User: The target is the RutC family protein YoaB: MTIVRIDAEARWSDVVIHNNTLYYTGVPENLDADAFEQTANTLAQIDAVLEKQGSNKSSILDATIFLADKNDFAAMNKAWDAWVVAGHAPVRCTVQAGLMNPKYKVEIKIVAAV

The starting nanobody is: QVQLVESGGGLVQPGGSLRLSCVASGFSLSTFSPTFIGWFRQAPGKEREGLSRISLLLPHYTSYSDSVKGRFTISRDNAKNTVYLQMNSLKPEDTAVYYCARIRRDKYEDSEKYYWGQGTQVTVSS

This is the structural model for those sequences.
Amino acid sequence: MTIVRIDAEARWSDVVIHNNTLYYTGVPENLDADAFEQTANTLAQIDAVLEKQGSNKSSILDATIFLADKNDFAAMNKAWDAWVVAGHAPVRCTVQAGLMNPKYKVEIKIVAAV
Amino acid sequence: QVQLVESGGGLVQPGGSLRLSCVASGFSLSTFSPTFIGWFRQAPGKEREGLSRISLLLPHYTSYSDSVKGRFTISRDNAKNTVYLQMNSLKPEDTAVYYCARIRRDKYEDSEKYYWGQGTQVTVSS
């Protein structure tokens, strides 16, 4: 299977697809919003990316959630719980980490079947 | 080659309306990173001011500066590869050259890259 790289930059690609598997990292567009709204925005971006590839959130295999502040865990989960499909939750890891843009309260990396 | 061409400027009386168009070529409206089309303006002797932007990935996500909120509306027509700025209740203070730009936000550094159009003049005068 050929590796497909979409929106490739010198140091990284926005999307990589190989063996019917999509790799993507979403970051919020709404930099001044709280963690709930940033999570909802980032999840909506993930939905849009998967849709462009003929997939959907029920096909997400793995999600890694980075929070700038662990105290935002409940707000992030509120957005997640409203979005996730019952019975189709991915493997999930959530960690606190310094994020490279200081306005990011959340960053979400996914691996999905496509 | 990314290209943006503005049109729809002109002379209008105070209280009037104009619709600016920004036609994009040389890039897909499909995007996988934070990318926007934005409207800006620059009056003589002033710095370029950001007015509004619309997300290319999530087109219902729009933002406005306080100076234009409630008077200006950004929208887009994907079939025409065009972004619009509807300007209502125009004031003499809105007189400027209006630019659209493609704005690509870096995911990993706190920076944005701008790809500017050539501008269209808007004059609000009696």

How does it sit?

Model: CDR1 rests Phe32 against target Ile6, Val15, Val49 and Lys52. CDR2 lays Leu57 and Leu58 along a target helix, while CDR3 pairs Arg104 with target Glu9 and Asp14, and Lys107 with Asp14. Numbering is sequential along each chain, not by an antibody scheme. All structures and binding changes here are computed, and none is confirmed by measurement.

User: What do F32V, P34K and L57H do?

Model: Phe32 occupies that largely nonpolar patch, Pro34 touches target Val27, and Leu57 covers target Gln45, Ala48 and Val49. This mutant is predicted to bind far worse. Val32 loses steady contact, His57 turns to target Glu29, and Leu58 leaves the helix, suggesting that both hydrophobic anchors are weakened.

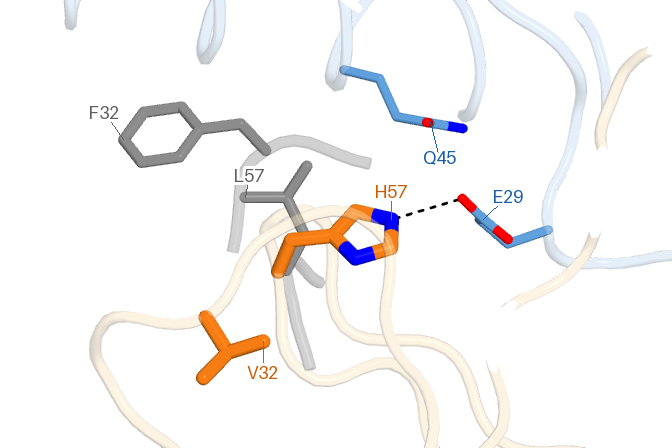
F32V and L57H near target Glu29 and Gln45, with the old binder overlaid on the new pose, old side chains gray, new ones orange and target residues blue. Here and below, any dashes link polar atoms that lie close in one sampled model; the text goes by what most predictions agree on, which may be fewer bonds.

User: And S33H, P34K, F36N and E109Q?

Model: Ser33 hydrogen-bonds to target Asp14, Pro34 and Phe36 touch target Val27 and Glu29, and Glu109 is peripheral. The predicted effect is negative. His33 and Lys34 find new partners, but Phe32's lost backbone bonds and weaker packing at 36 may outweigh them.

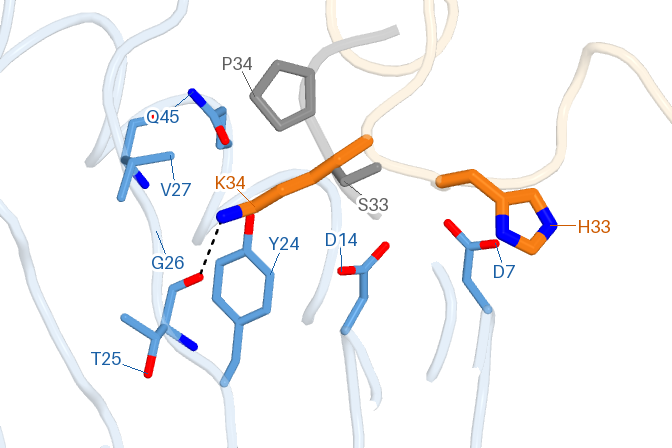
P34K and S33H near target Asp7, Asp14 and Tyr24.

User: What about S30N, F32Y and Y61F?

Model: Ser30 grazes target Lys52, Phe32 fills its patch, and Tyr61 skims target Glu29 and Asn41. The mutant is predicted to bind better and becomes the running best. Asn30 and Tyr32 hydrogen-bond to target Lys52 and Gln53 respectively, and Phe61 meets target Glu29 and Asn30. Any of these could help.

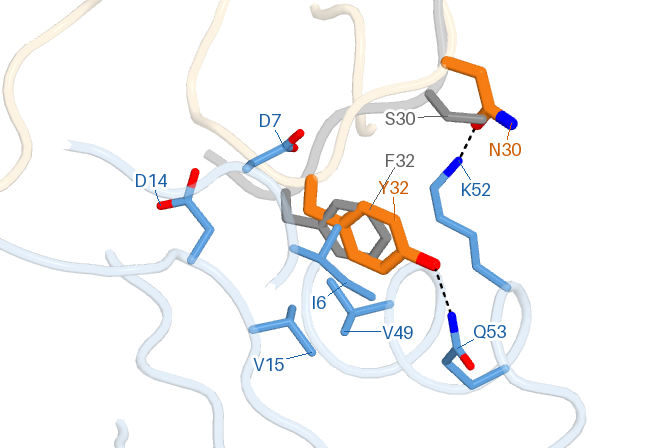
F32Y and S30N near target Lys52 and Gln53.

User: How about T31S, Y32F, F61L and R104H on that design?

Model: Thr31 bonds to target Asp7, Tyr32 and Phe61 hold those new contacts, and Arg104 bridges target Glu9 and Asp14. This is inferior by the score. The Gln53 bond disappears and His104 offers only a hydrogen bond to Glu9, probably weakening the polar attachment.

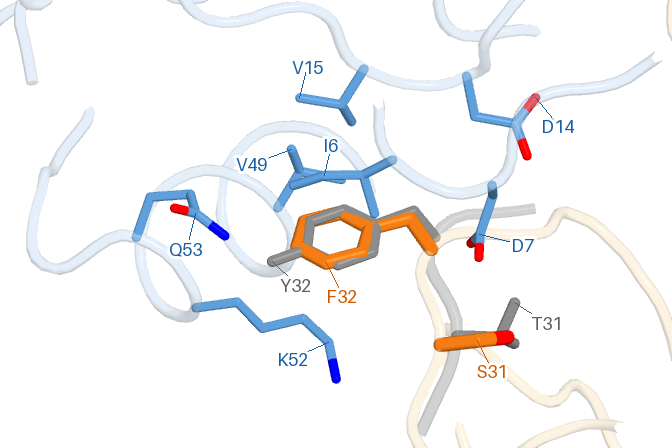
Y32F and T31S near target Asp7 and Gln53.

User: L29D, T31S and S33L?

Model: Leu29 has no stable partner, while Thr31 and Ser33's backbone bond to target Asp7. The predicted effect is negative. Leu33 keeps its backbone bond, but Thr31's bond and binder Asn30's link to target Lys52 vanish, which may contribute.

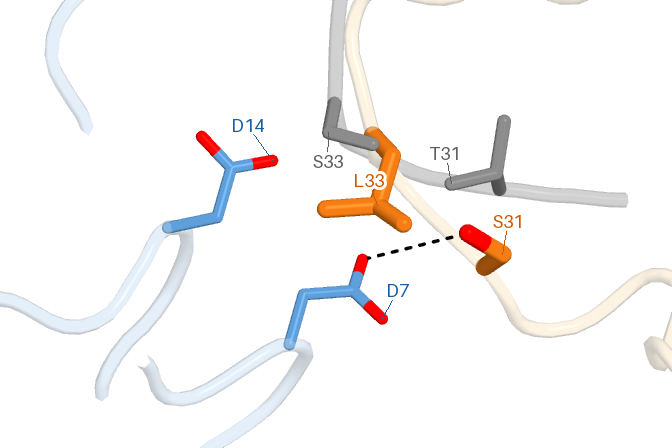
S33L and T31S near target Asp7 and Asp14.

User: What if T31S and S33L come with R104K?

Model: Thr31 and Ser33 engage target Asp7, and Arg104 has its two salt bridges. Predicted binding is about unchanged, so the running best stays. Lys104 bridges only target Glu9, perhaps offset by Leu33 resting against target Asp7 and Asp14.

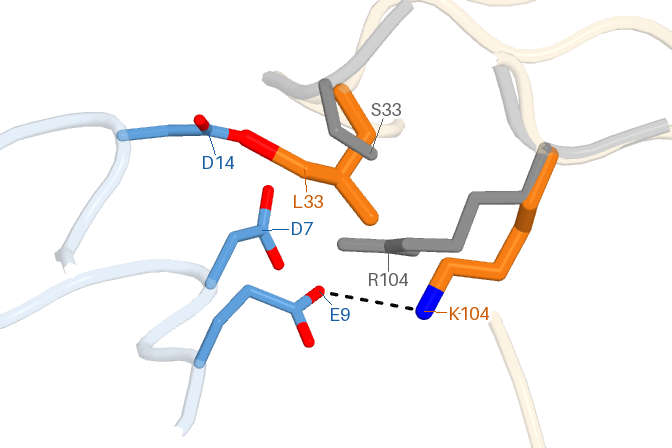
S33L and R104K near target Asp7, Glu9 and Asp14.

User: And T31S, Y32G, F61L and R104H?

Model: Thr31 bonds to target Asp7, Tyr32 fills the nonpolar patch, Phe61 covers target Glu29 and Asn30, and Arg104 pairs with two acids. The mutant is predicted to bind worse. Gly32 keeps only its backbone bond and His104 forms no salt bridge, so lost packing and charge are plausible causes.

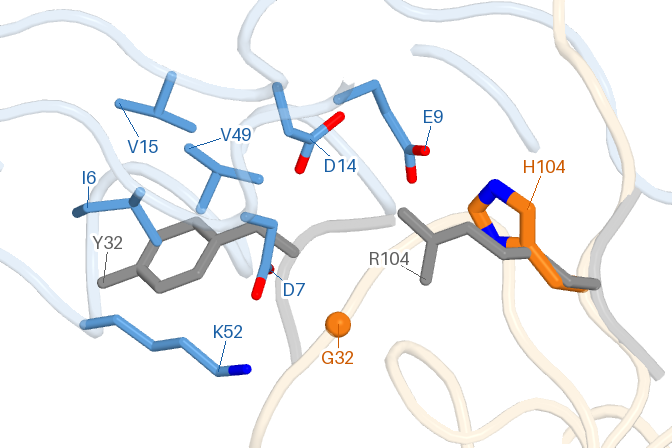
Y32G and R104H near target Ile6, Glu9 and Val15.

User: What happens with N30R, Y32Q, S33K and L57T?

Model: The three CDR1 residues hold the target around Asp7 and Lys52, and Leu57 lies on the helix. The predicted effect is strongly negative, and no reliable binding arrangement emerges. Making two hydrophobic anchors polar may be responsible.

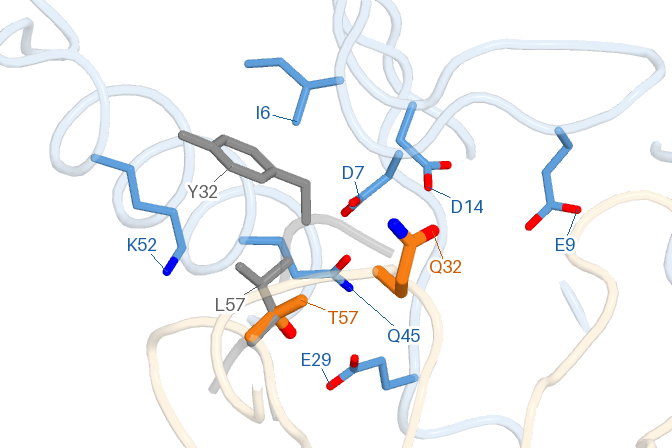
Y32Q and L57T laid onto the earlier design's pose, near target Ile6, Gln45 and Lys52.

User: F36Y, L58M, F61Y and R104N?

Model: Both phenylalanines touch target Glu29, Leu58 covers target Ala44 and Gln45, and Arg104 bridges its acids. This is inferior by the score. Tyr36 and Met58 preserve their contacts, but Asn104 disengages and Lys107 loses its bridge to target Asp14, pointing to weaker charge pairing.

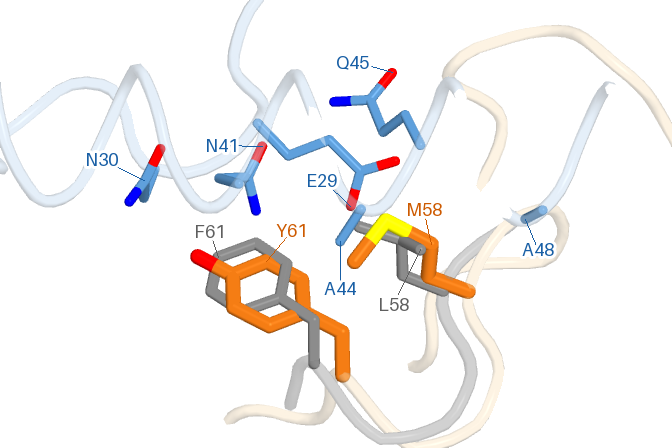
L58M and F61Y near target Glu29, Ala44 and Gln45.

User: How do L57Y, L58F and Y108I fare?

Model: The leucines line the helix, and Tyr108 leans on target Trp12. The mutant is predicted to bind far worse, with no dependable pose. Aromatic rings may crowd the helix, while isoleucine removes a ring beside Trp12.

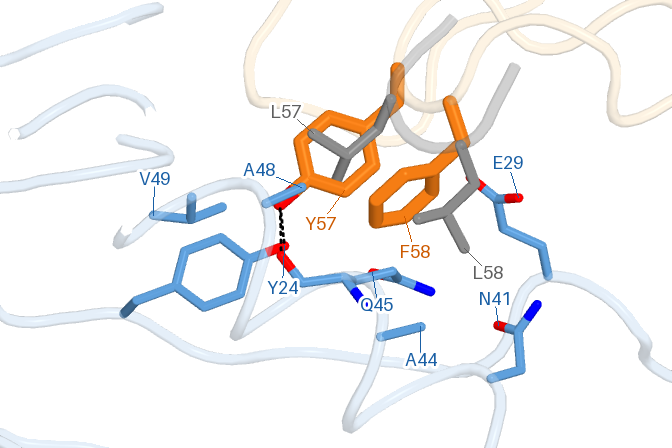
L57Y and L58F near target Ala44, Gln45 and Ala48.

User: What about T31S, P34L and E109S?

Model: Thr31 bonds to target Asp7, Pro34 grazes target Asp14 and Glu29, and Glu109 skims target Arg11 and Asn101. This is superior by the score and becomes the running best. Leu34 settles against Glu29 and Ser109's backbone bonds to Asn101. Removing an acid near an acidic surface might also help.

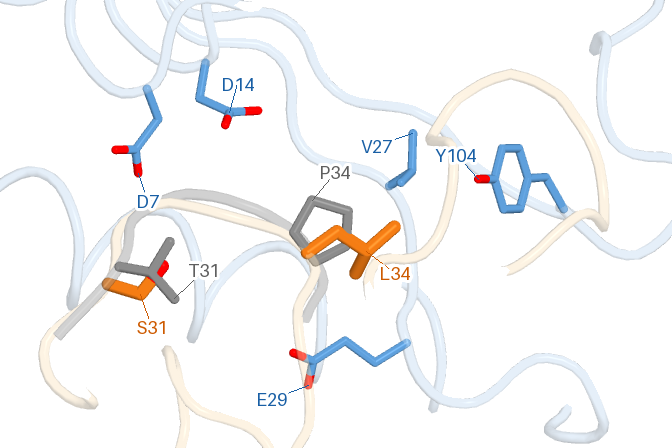
P34L and T31S near target Asp7, Val27 and Glu29.

User: From there, F61L, R104S and D106G?

Model: Phe61 covers target Glu29 and Asn30, Arg104 bridges its acids, and Asp106 brushes target Trp12 and Tyr104. The predicted effect is negative. Leu61 hardly reaches the target and Ser104 has no lasting partner, which probably explains the decline.

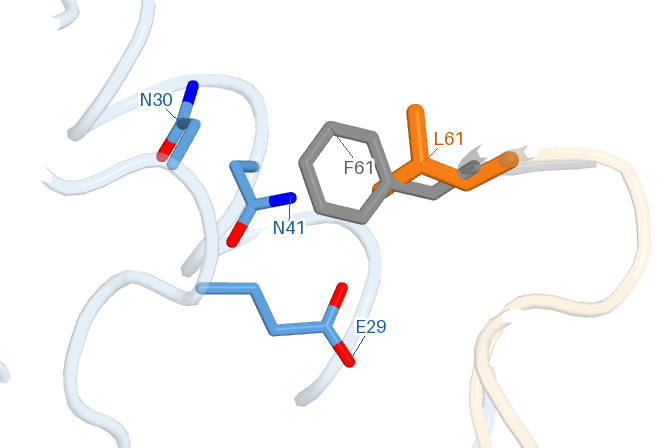
F61L near target Glu29, Asn30 and Asn41.

User: And L34Y, L57Y and Y108L?

Model: The old residues touch target Glu29, the helix and Trp12, respectively. The mutant is far inferior by the score. Tyr34 gains contacts around target Val27, but Tyr57 retains only target Ala48 and Leu108 leaves Trp12, suggesting a poorer fit at both sites.

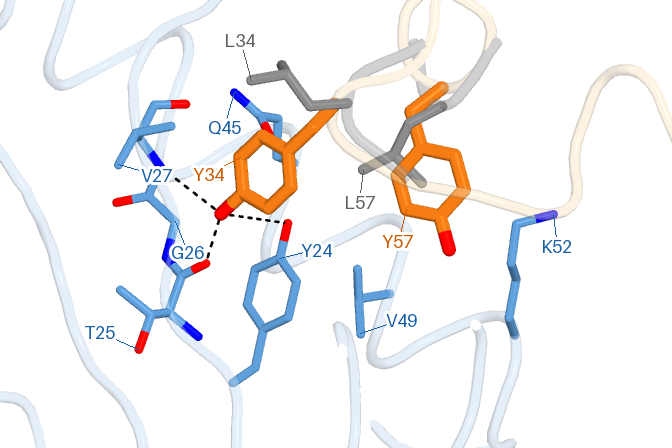
L34Y and L57Y near target Val27, Gln45 and Val49.

User: S55N, L57I, L58F and S109R?

Model: Ser55 bonds to target Glu29, the leucines cover the helix, and Ser109's backbone bonds to target Asn101. The predicted effect is strongly negative. The pose is too uncertain to supply contacts, though altered shape against the helix is a possible cause.

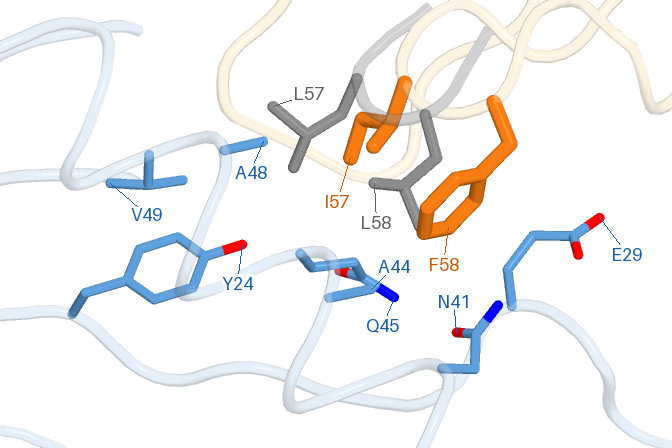
L58F and L57I near target Ala44, Gln45 and Ala48.

User: What do S55N, F61N and K107M do?

Model: Ser55 and Phe61 meet target Glu29, while Lys107 bridges target Asp14 and bonds to target Thr25's backbone. The mutant is predicted to bind far worse. Both asparagines bond to Glu29, but Met107 loses those two polar links and Tyr108 leaves target Trp12. The missing charge is a likely contributor, though it is not tested alone.

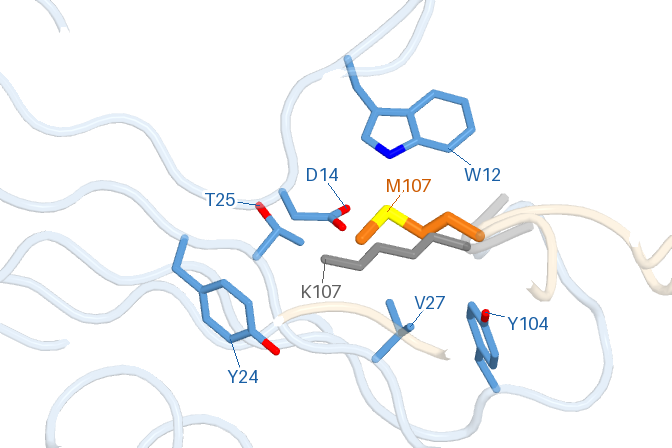
K107M near target Asp14, Thr25 and Val27.

User: How about S33G, R104K and D110P?

Model: Ser33 bonds to target Asp7 and Asp14, Arg104 bridges its acids, and Asp110 grazes target Asn101. The predicted effect is roughly neutral, leaving the running best in place. Lys104 keeps a bridge to target Glu9. The contacts don't explain why several lost bonds cost so little.

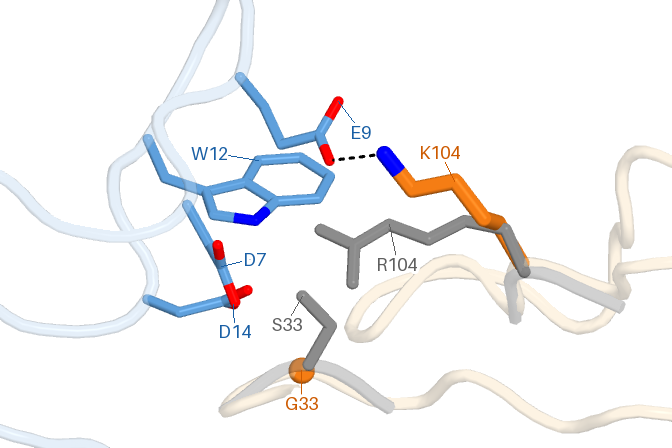
R104K and S33G near target Asp7, Glu9 and Asp14.

User: And L29D, S33L, F61Y and R104K?

Model: Leu29 lacks a steady partner, Ser33 and Arg104 engage the target's acidic cluster, and Phe61 covers target Glu29 and Asn30. This is predicted to bind better and becomes the running best. Leu33 lies against target Asp7, Asp14 and Tyr24, Tyr61 meets target Asn41, and Lys104 bridges Asp7. Each change also appears in mutants that bring no gain, so the benefit seems to depend on context.

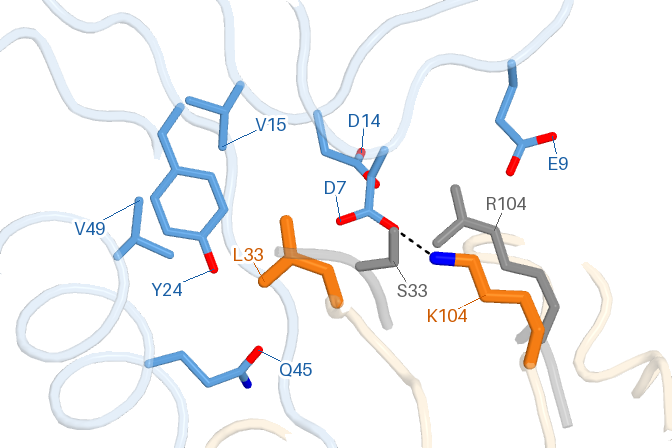
S33L and R104K near target Asp7, Asp14 and Tyr24.

User: What about F36R, Y108R and D110N?

Model: Phe36 touches target Glu29, Tyr108 now meets target Trp12, Met100 and Glu107, and Asp110 engages target Asn101 and Lys103. The mutant is far inferior by the score and has no trustworthy pose. Losing two aromatic surfaces and the salt bridge to Lys103 could account for that.

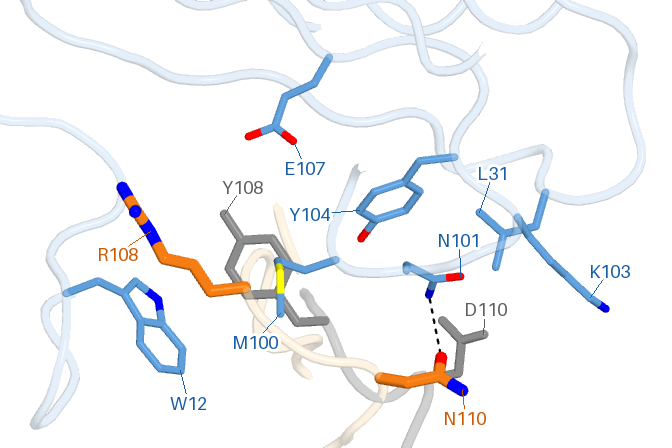
Y108R and D110N near target Trp12, Met100 and Lys103.

User: Which design is best overall?

Model: The one carrying L29D, S30N, T31S, F32Y, S33L, P34L, R104K and E109S, with position 61 back to tyrosine. It is predicted to bind far better than the start, with a confidently modelled interface.

Its sequence is: QVQLVESGGGLVQPGGSLRLSCVASGFSDNSYLLTFIGWFRQAPGKEREGLSRISLLLPHYTSYSDSVKGRFTISRDNAKNTVYLQMNSLKPEDTAVYYCARIKRDKYSDSEKYYWGQGTQVTVSS

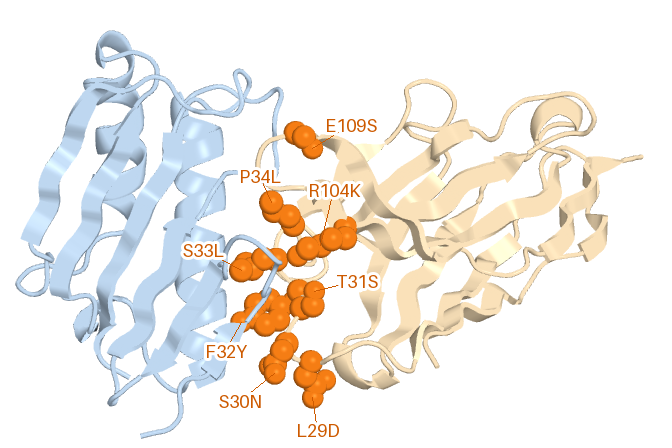
The whole final complex, with the target pale blue, the binder pale orange and side chains that differ from the start as orange spheres.

User: What does this target want from a binder?

Model: The predictions favor hydrophobic anchors alongside positive charges that meet the target's acids, although grouped changes leave individual roles inferred. In CDR1, they favor Tyr32 against target Ile6 and Lys52, backbone bonds to target Asp7, leucines at 33 and 34 in this context, and Phe36 against target Glu29. In CDR2, they favor Leu57 and Leu58 on the helix. In CDR3, they favor arginine or lysine at 104, Lys107 at target Asp14, and Tyr108 against target Trp12.

They argue against small or polar replacements for the ring at 32 and against removing the charge at 104 or 107. Every mutant replacing Leu57 or Tyr108 is predicted to bind far worse, so those are best kept.